# A nanobody against a PqqD family chaperone, mutation by mutation

The surface this nanobody covered ran from a stretch of β-strands, across a glycine-rich loop, and onto neighbouring helices, mixing exposed backbone with aromatic and charged side chains. It belonged to the lasso peptide biosynthesis PqqD family chaperone of Litorilinea aerophila. Every structure and effect on binding described here is a computational estimate, not a measurement.

Target sequence: MHLTDSTDSLSLASWVVATKDQIAAQFGDEVVVLGFQTGSYYGLGGVGVTIWNLLQEPRTVAEIRDRLCAEYDVAPEQCEQDLLSFLRQLAQKDLIQVLAQPPL

Starting nanobody: QVQLVESGGGLVQAGGSLKVSCAASGRTLSGYTMAWFRQAPGKEREFVSGIRYSGRTDYADSVKGRFTISRDNTKNTVSLQMDSLKPEDTAVYYCAAPTPGITFSPEAEDYAYWGQGTQVTVSS

Predicted starting complex, target first:
Amino acid sequence: MHLTDSTDSLSLASWVVATKDQIAAQFGDEVVVLGFQTGSYYGLGGVGVTIWNLLQEPRTVAEIRDRLCAEYDVAPEQCEQDLLSFLRQLAQKDLIQVLAQPPL
Amino acid sequence: QVQLVESGGGLVQAGGSLKVSCAASGRTLSGYTMAWFRQAPGKEREFVSGIRYSGRTDYADSVKGRFTISRDNTKNTVSLQMDSLKPEDTAVYYCAAPTPGITFSPEAEDYAYWGQGTQVTVSS
């Protein structure tokens, strides 16, 4: 409903995990996601696939950032900015949950 | 930071052709999807065409068969060849690049980088 506040509060300390409001399938080097709430399909590739695979279990944004910075040749500040933007876009589509505390 | 600059817009007669181009600086385009959107007066931006880092292309139904998107990685450019132009193709054409990790979206909100736009006007 009003997910803007949770996406606006997304921070390195936030916990994130993929929702059940989608179906995803691997197509070659890409993941194709059908979002149930939007009725649209989206393509993820490169770093997006890495992030999507990490999101299959609850993780902090900081943990995801650290893994991306260890794996990809990108400046840490740019990595963090790109990651937060990517996660906000997924949250706006109800493809991930943003939680203040670890689930269960 | 990536900067995107469109060029090649202009006035053309209906049935004519025009090529718009987008030059990128800051980052290479080879790892990213590039897309064209357009916005006619009083309307929202709409997806026109995209080319994925894999080379796969997508087109809006309204331009299929008339528009061809292409990429030149040596010049860091993406171009849109527009043939059989109609007055309803009149719009500002924007090139855009998505947030890294997204290879396709029909939604303008998923694009993090935008050019300034180039005007295409198709007269009757």

Numbering runs sequentially along each chain, without an antibody scheme. All mutations were in the nanobody's binding loops, the CDRs. Each variant was built on the current lead, initially the starting design, and its mutations were carried forward only if it took the lead.

## I102→L/E107→R

In CDR3, I102 packed against target F86, while E107 rested on and hydrogen-bonded to target Y42 and formed a salt bridge with target K93. The variant was one to drop, predicted to bind far worse. No reliable pose emerged. Placing a positive arginine near a lysine was the likelier cause, since leucine preserved isoleucine's nonpolar character.

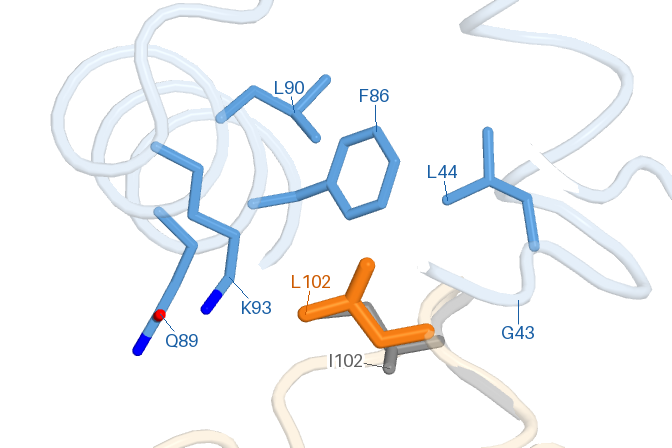
I102→L near target F86, Q89 and L90, with the old side chain gray, the new one orange and target residues blue. Only one of the repeated predictions is pictured each time, with dashes for its possible hydrogen bonds; only those that persist from model to model count as bonds in the text.

## L29→I/T99→I/E107→R

L29 in CDR1 had no stable contact. T99 lay against target S85, F86 and Q89, hydrogen-bonding to the last, and E107 engaged target Y42 and K93. Together, these mutations pushed predicted binding downward. The model could not place the nanobody with confidence, and the repeated charge reversal was again a suspect.

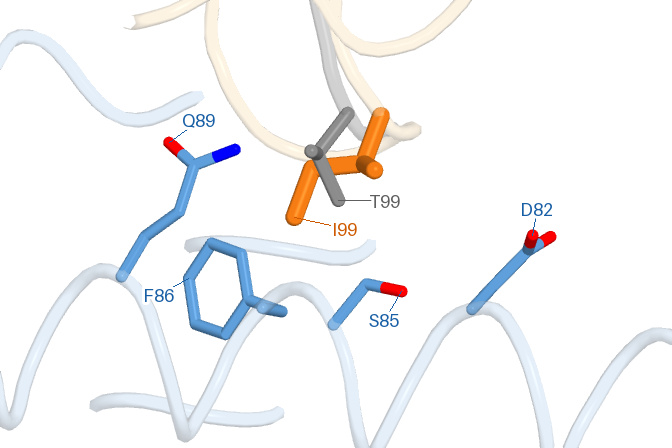
T99→I beside target S85, F86 and Q89.

## T103→Y/D110→Q

T103 hydrogen-bonded to target E30 and the backbone of target G43, and D110 paired with target K93. Changing both strongly disfavored binding in the prediction. The pose became uncertain. Tyrosine may have been too large so close to the target's backbone, and neutral glutamine could not form a salt bridge.

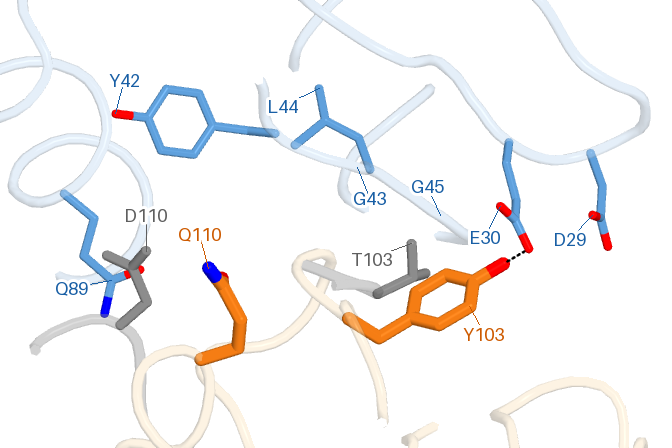
T103→Y/D110→Q with target E30, Y42, G43 and Q89.

## R27→K/F104→D

R27 in CDR1 made no lasting contact, whereas F104 packed on target Y41 and shared a backbone hydrogen bond with target G43. Against the current lead, this variant lost on predicted affinity.

K27 formed a salt bridge with target D73, and binder L29 and Y53 reached target D82 and G46, respectively. However, D104 held nothing steadily, and T103 lost its hydrogen bond to target E30. A charge at a formerly nonpolar position may have unsettled CDR3.

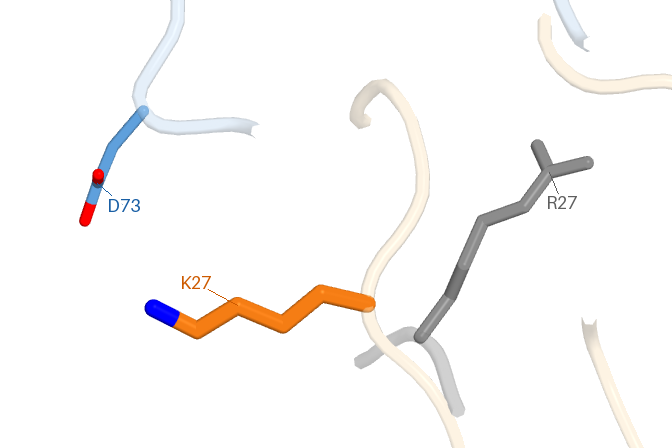
R27→K near target D73, with the old binder laid onto the new pose.

## G101→N/T103→H

G101 and T103 made backbone hydrogen bonds with target G45 and G43, respectively, and T103 also bonded to target E30. This mutant was expected to bind much less avidly than the current lead. Its placement was unresolved. Backbone pairing requires a close approach, which either larger side chain could have obstructed.

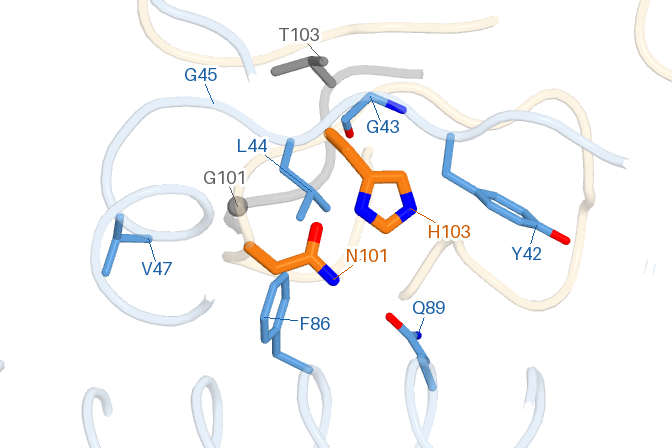
G101→N/T103→H near target G43, L44 and G45, with the variant laid onto the earlier design's pose.

## F104→S/P106→V

F104 contacted target Y41 and G43, while P106 only grazed that tyrosine. The variant was discarded, with far weaker predicted binding. No dependable complex was found. Losing a nonpolar side chain and a rigid proline together may have loosened the loop.

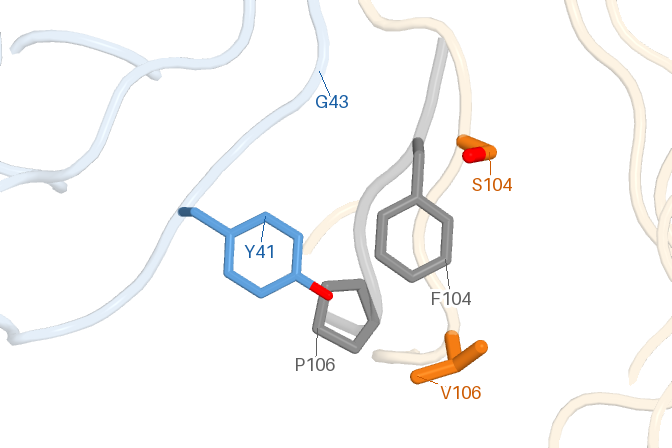
F104→S/P106→V beside target Y41 and G43.

## P100→G/I102→E

P100 sat against target D82, and I102 against target F86. The pair of mutations drove computed binding sharply downward. The nanobody had no well-defined position. Glycine probably made the loop more flexible, while glutamate put a charge against an aromatic surface.

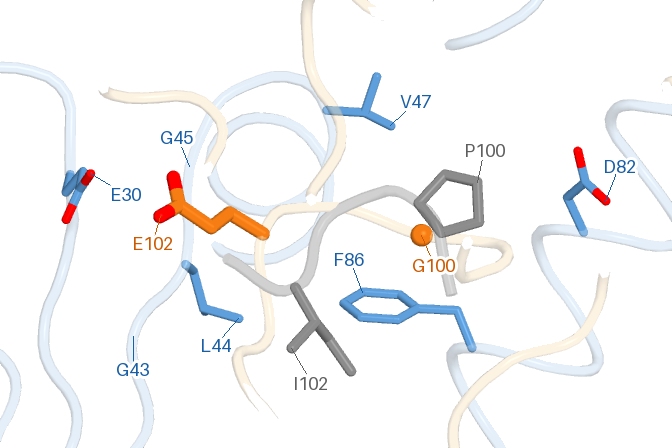
P100→G/I102→E with target G45, D82 and F86.

## S54→H/D110→N

S54 in CDR2 brushed target E30, and D110 formed its salt bridge with target K93. These changes weighed heavily against binding in the model. No trustworthy pose resulted. Asparagine kept roughly aspartate's shape without its charge, suggesting that the charge mattered, although the histidine could also have been responsible.

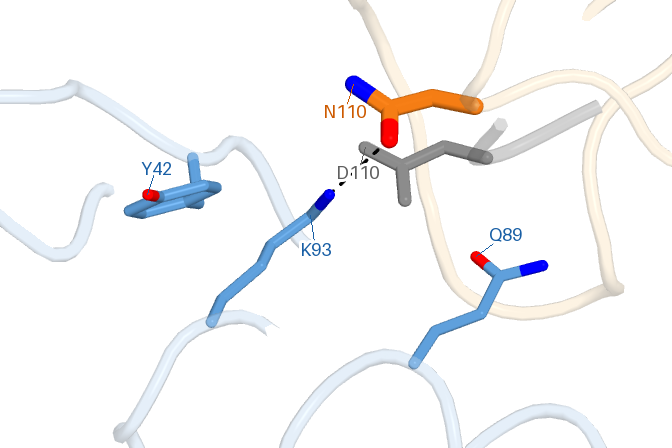
D110→N near target Y42, Q89 and K93.

## T99→D/P106→A

T99 covered target S85, F86 and Q89, and P106 lay at the fringe of target Y41. The variant lost to the current lead by a wide margin in predicted affinity. Its binding mode was unclear. Aspartate plausibly suited neither the phenylalanine nor nearby target D82, and losing proline may have added to the cost.

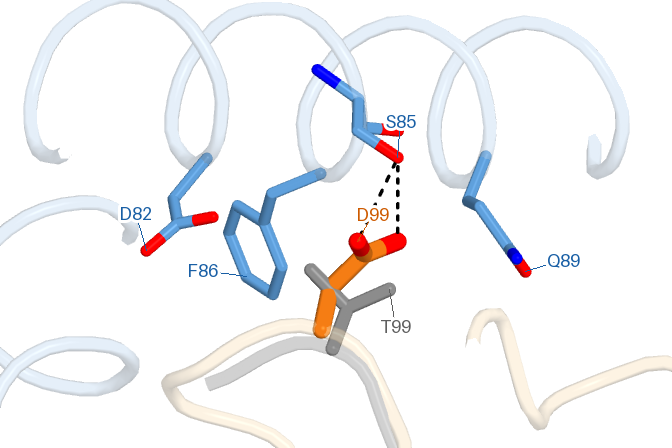
T99→D among target D82, S85, F86 and Q89.

## Y53→V/I102→L/E107→R

Y53 in CDR2 had no persistent contact, I102 touched target F86, and E107 held target Y42 and K93. The mutant was predicted to bind far less avidly. Again the model settled on no convincing pose. Every variant containing R107 had fared worse, which implicated the charge reversal without isolating it.

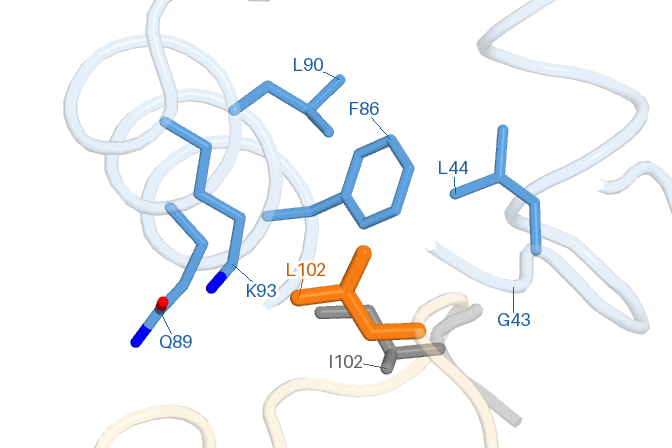
I102→L with target L44, F86, Q89 and L90.

## Y53→S/F104→L

Y53 lacked a steady partner, while F104 met target Y41 and the backbone of target G43. This variant was a keeper: it was predicted to bind better and became the current lead.

S53 lightly touched target E30, G45 and G46, and L104 made no stable contact. Binder R56 gained a salt bridge with target E30, T99 a hydrogen bond to target S85, and I102 packing on target Y42. Meanwhile, T99 stopped packing on target Q89, and T103 lost one hydrogen bond to target G43 but kept the backbone pairing. The smaller side chains may have let the loops settle differently, though neither could be credited alone.

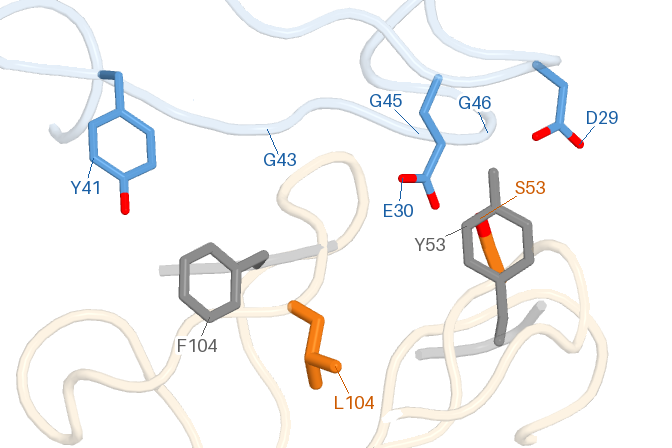
Y53→S/F104→L near target E30, Y41, G43 and G46.

## S53→V/G101→Y/T103→L

S53 skimmed target E30, G45 and G46. G101 and T103 paired with the target backbone, and T103 also hydrogen-bonded to target E30. Predicted binding fell steeply with these mutations. No pose was credible. Extra bulk probably blocked the backbone pairing, and leucine offered the glutamate no hydroxyl.

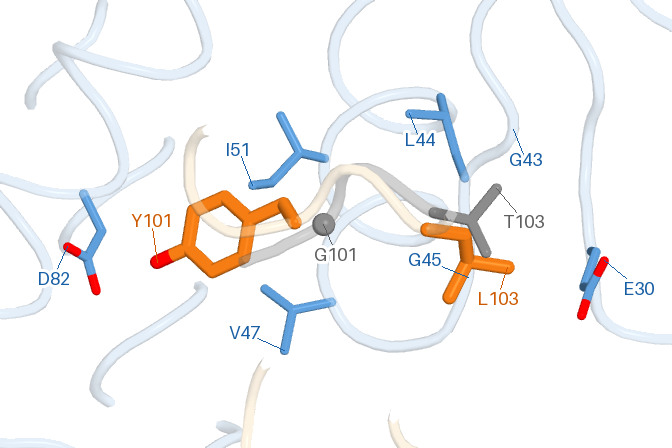
G101→Y/T103→L with target E30, G43, G45 and V47.

## T99→I/I102→L/T103→S

T99 packed on target S85 and F86 and hydrogen-bonded to target S85 and Q89. I102 touched target Y42 and F86, and T103 engaged target E30, G43 and L44. This combination favored binding in the prediction and took over as the current lead.

I99 packed on target S85, F86 and Q89, and L102 on target Y42, F86 and Q89. S103 preserved the hydrogen bonds to target E30 and G43, although binder R56 lost its salt bridge. Better nonpolar packing may have outweighed the lost polar contacts. Both I99 and L102 had appeared in losing variants alongside R107, which cast further suspicion on that arginine.

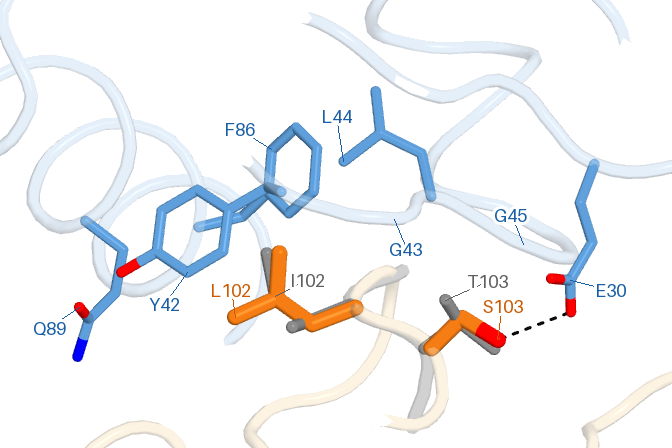
I102→L/T103→S with target E30, Y42, G43, F86 and Q89.

## T28→S/T33→A

Neither of these CDR1 threonines contacted the target consistently. Against the current lead, the variant won on predicted affinity, and both mutations were carried forward. The new residues made no steady contact either. Binder R56 regained its salt bridge with target E30, while S103 stopped packing on target L44. Any benefit was presumably indirect, and the contacts did not reveal how it arose.

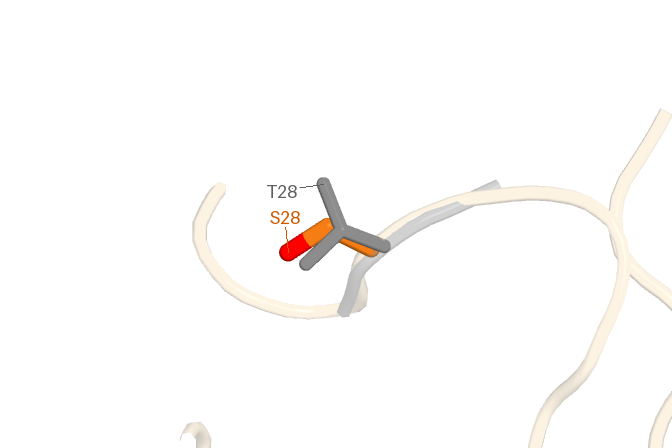
T28→S, with no target residue close enough to be drawn.

## P100→E/G101→V

P100 rested on target D82, and G101 bonded to the backbone of target G45. The mutant was expected to bind much more weakly than the current lead. It could not be positioned reliably. Glutamate may have been repelled by the aspartate, and branched valine may have crowded the backbone contact.

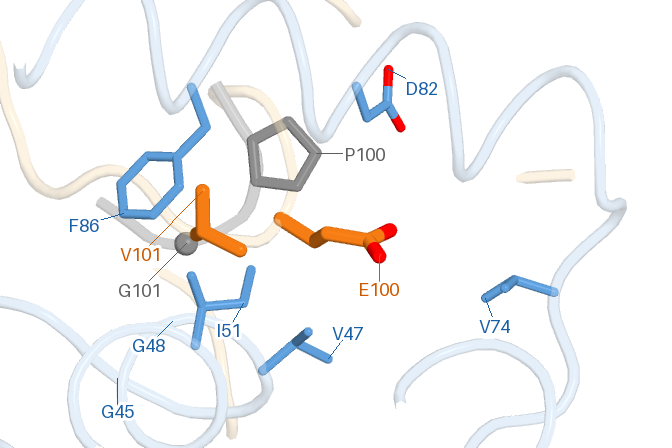
P100→E/G101→V near target G45, V47 and D82.

## I99→M/P100→F/S103→G

I99 spanned target S85, F86 and Q89, P100 touched target D82, and S103 bonded to target E30 and G43. This variant was set aside, as its predicted binding was far worse.

F100 reached target V47, I51, D82 and L83, but M99 retained only target Q89, which L102 no longer packed against. G103 kept the backbone pairing without the hydrogen bond to target E30, and binder R56 lost that partner too. The aromatic ring's new contacts apparently could not make up for these losses.

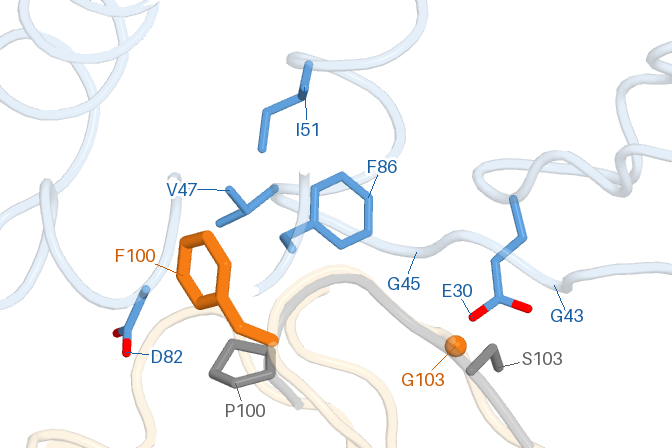
P100→F/S103→G with target E30, G43, V47, I51 and D82.

## G31→N/L104→V

Neither G31 in CDR1 nor L104 had a lasting target contact. The mutations left predicted binding about where it was, so the current lead stayed. N31 and V104 also lacked stable partners. Binder S103 regained packing on target L44 as P100 lost it on target D82, perhaps an even exchange.

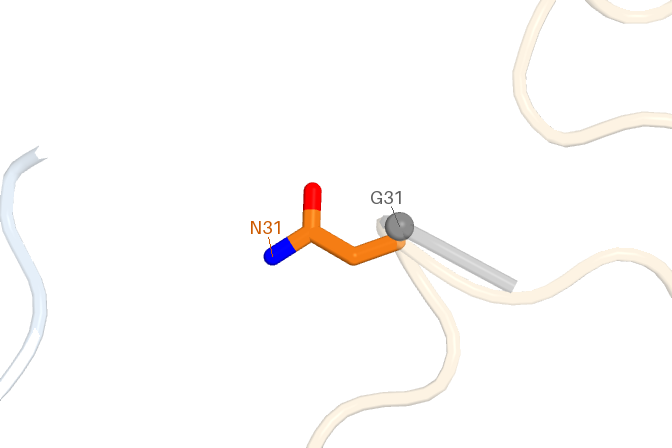
G31→N, with no target residue near enough to be shown.

## S54→K/P100→Q/S103→R

S54 just reached target D29, P100 packed on target D82, and S103 bonded to target E30 and G43. The changes strongly disfavored modelled binding. No clear pose remained. Although positive charges might seem suited to this acidic patch, arginine was probably too large for position 103, and the loop also lost its proline.

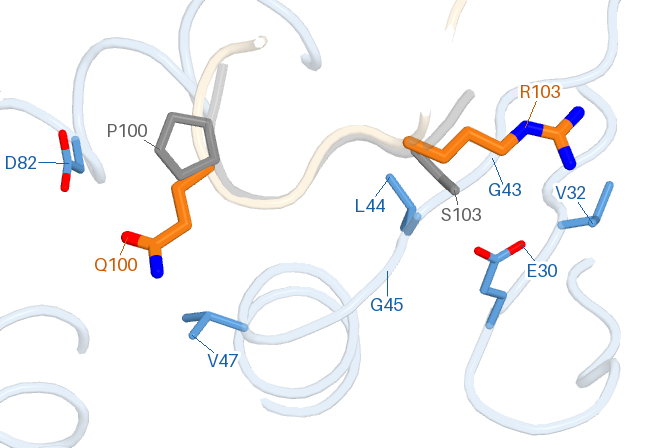
P100→Q/S103→R near target E30, G43, G45 and D82.

## The final design

The best design combined Y53→S/F104→L, T99→I/I102→L/T103→S and T28→S/T33→A. It was predicted to bind far better than the starting nanobody, with a confidently modelled interface.

Final nanobody: QVQLVESGGGLVQAGGSLKVSCAASGRSLSGYAMAWFRQAPGKEREFVSGIRSSGRTDYADSVKGRFTISRDNTKNTVSLQMDSLKPEDTAVYYCAAPIPGLSLSPEAEDYAYWGQGTQVTVSS

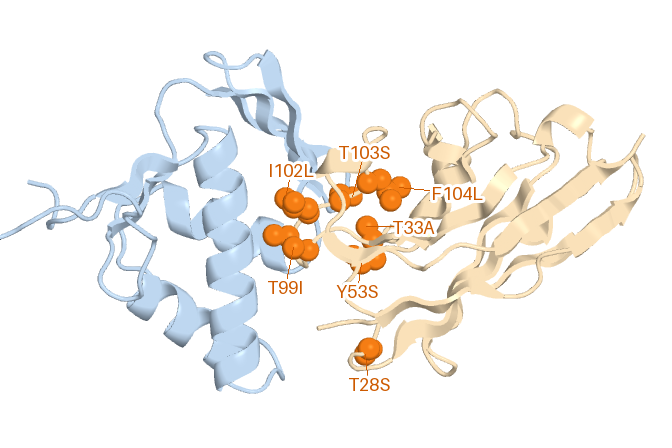
The whole final complex, with the target pale blue, the binder pale orange and side chains that differ from the start as orange spheres.

## What this target wants from a binder

The predictions favored an interface carried by CDR3 positions 99 to 103. Aliphatic I99 and L102 covered target F86 and Q89, extending to target S85 and Y42, respectively. P100 rested on target D82, and G101 paired with the backbone of target G45. Position 103 suited a small hydroxyl side chain, serine or threonine, that could bond to target E30 while its backbone paired with target G43.

Around this core, binder R52 and R56 formed salt bridges with target E30, and binder R27 with target D82. Position 104 tolerated leucine or valine, whereas variants with aspartate or serine there lost ground.

The predictions argued against replacing P100 or G101, enlarging position 103 or removing its hydroxyl, and placing acids at 99 or 102. They also favored keeping E107 and D110 acidic, although their initial salt bridges with target K93 were not among the final design's main contacts. Because mutations always came in groups, these preferences remain inferences from combinations.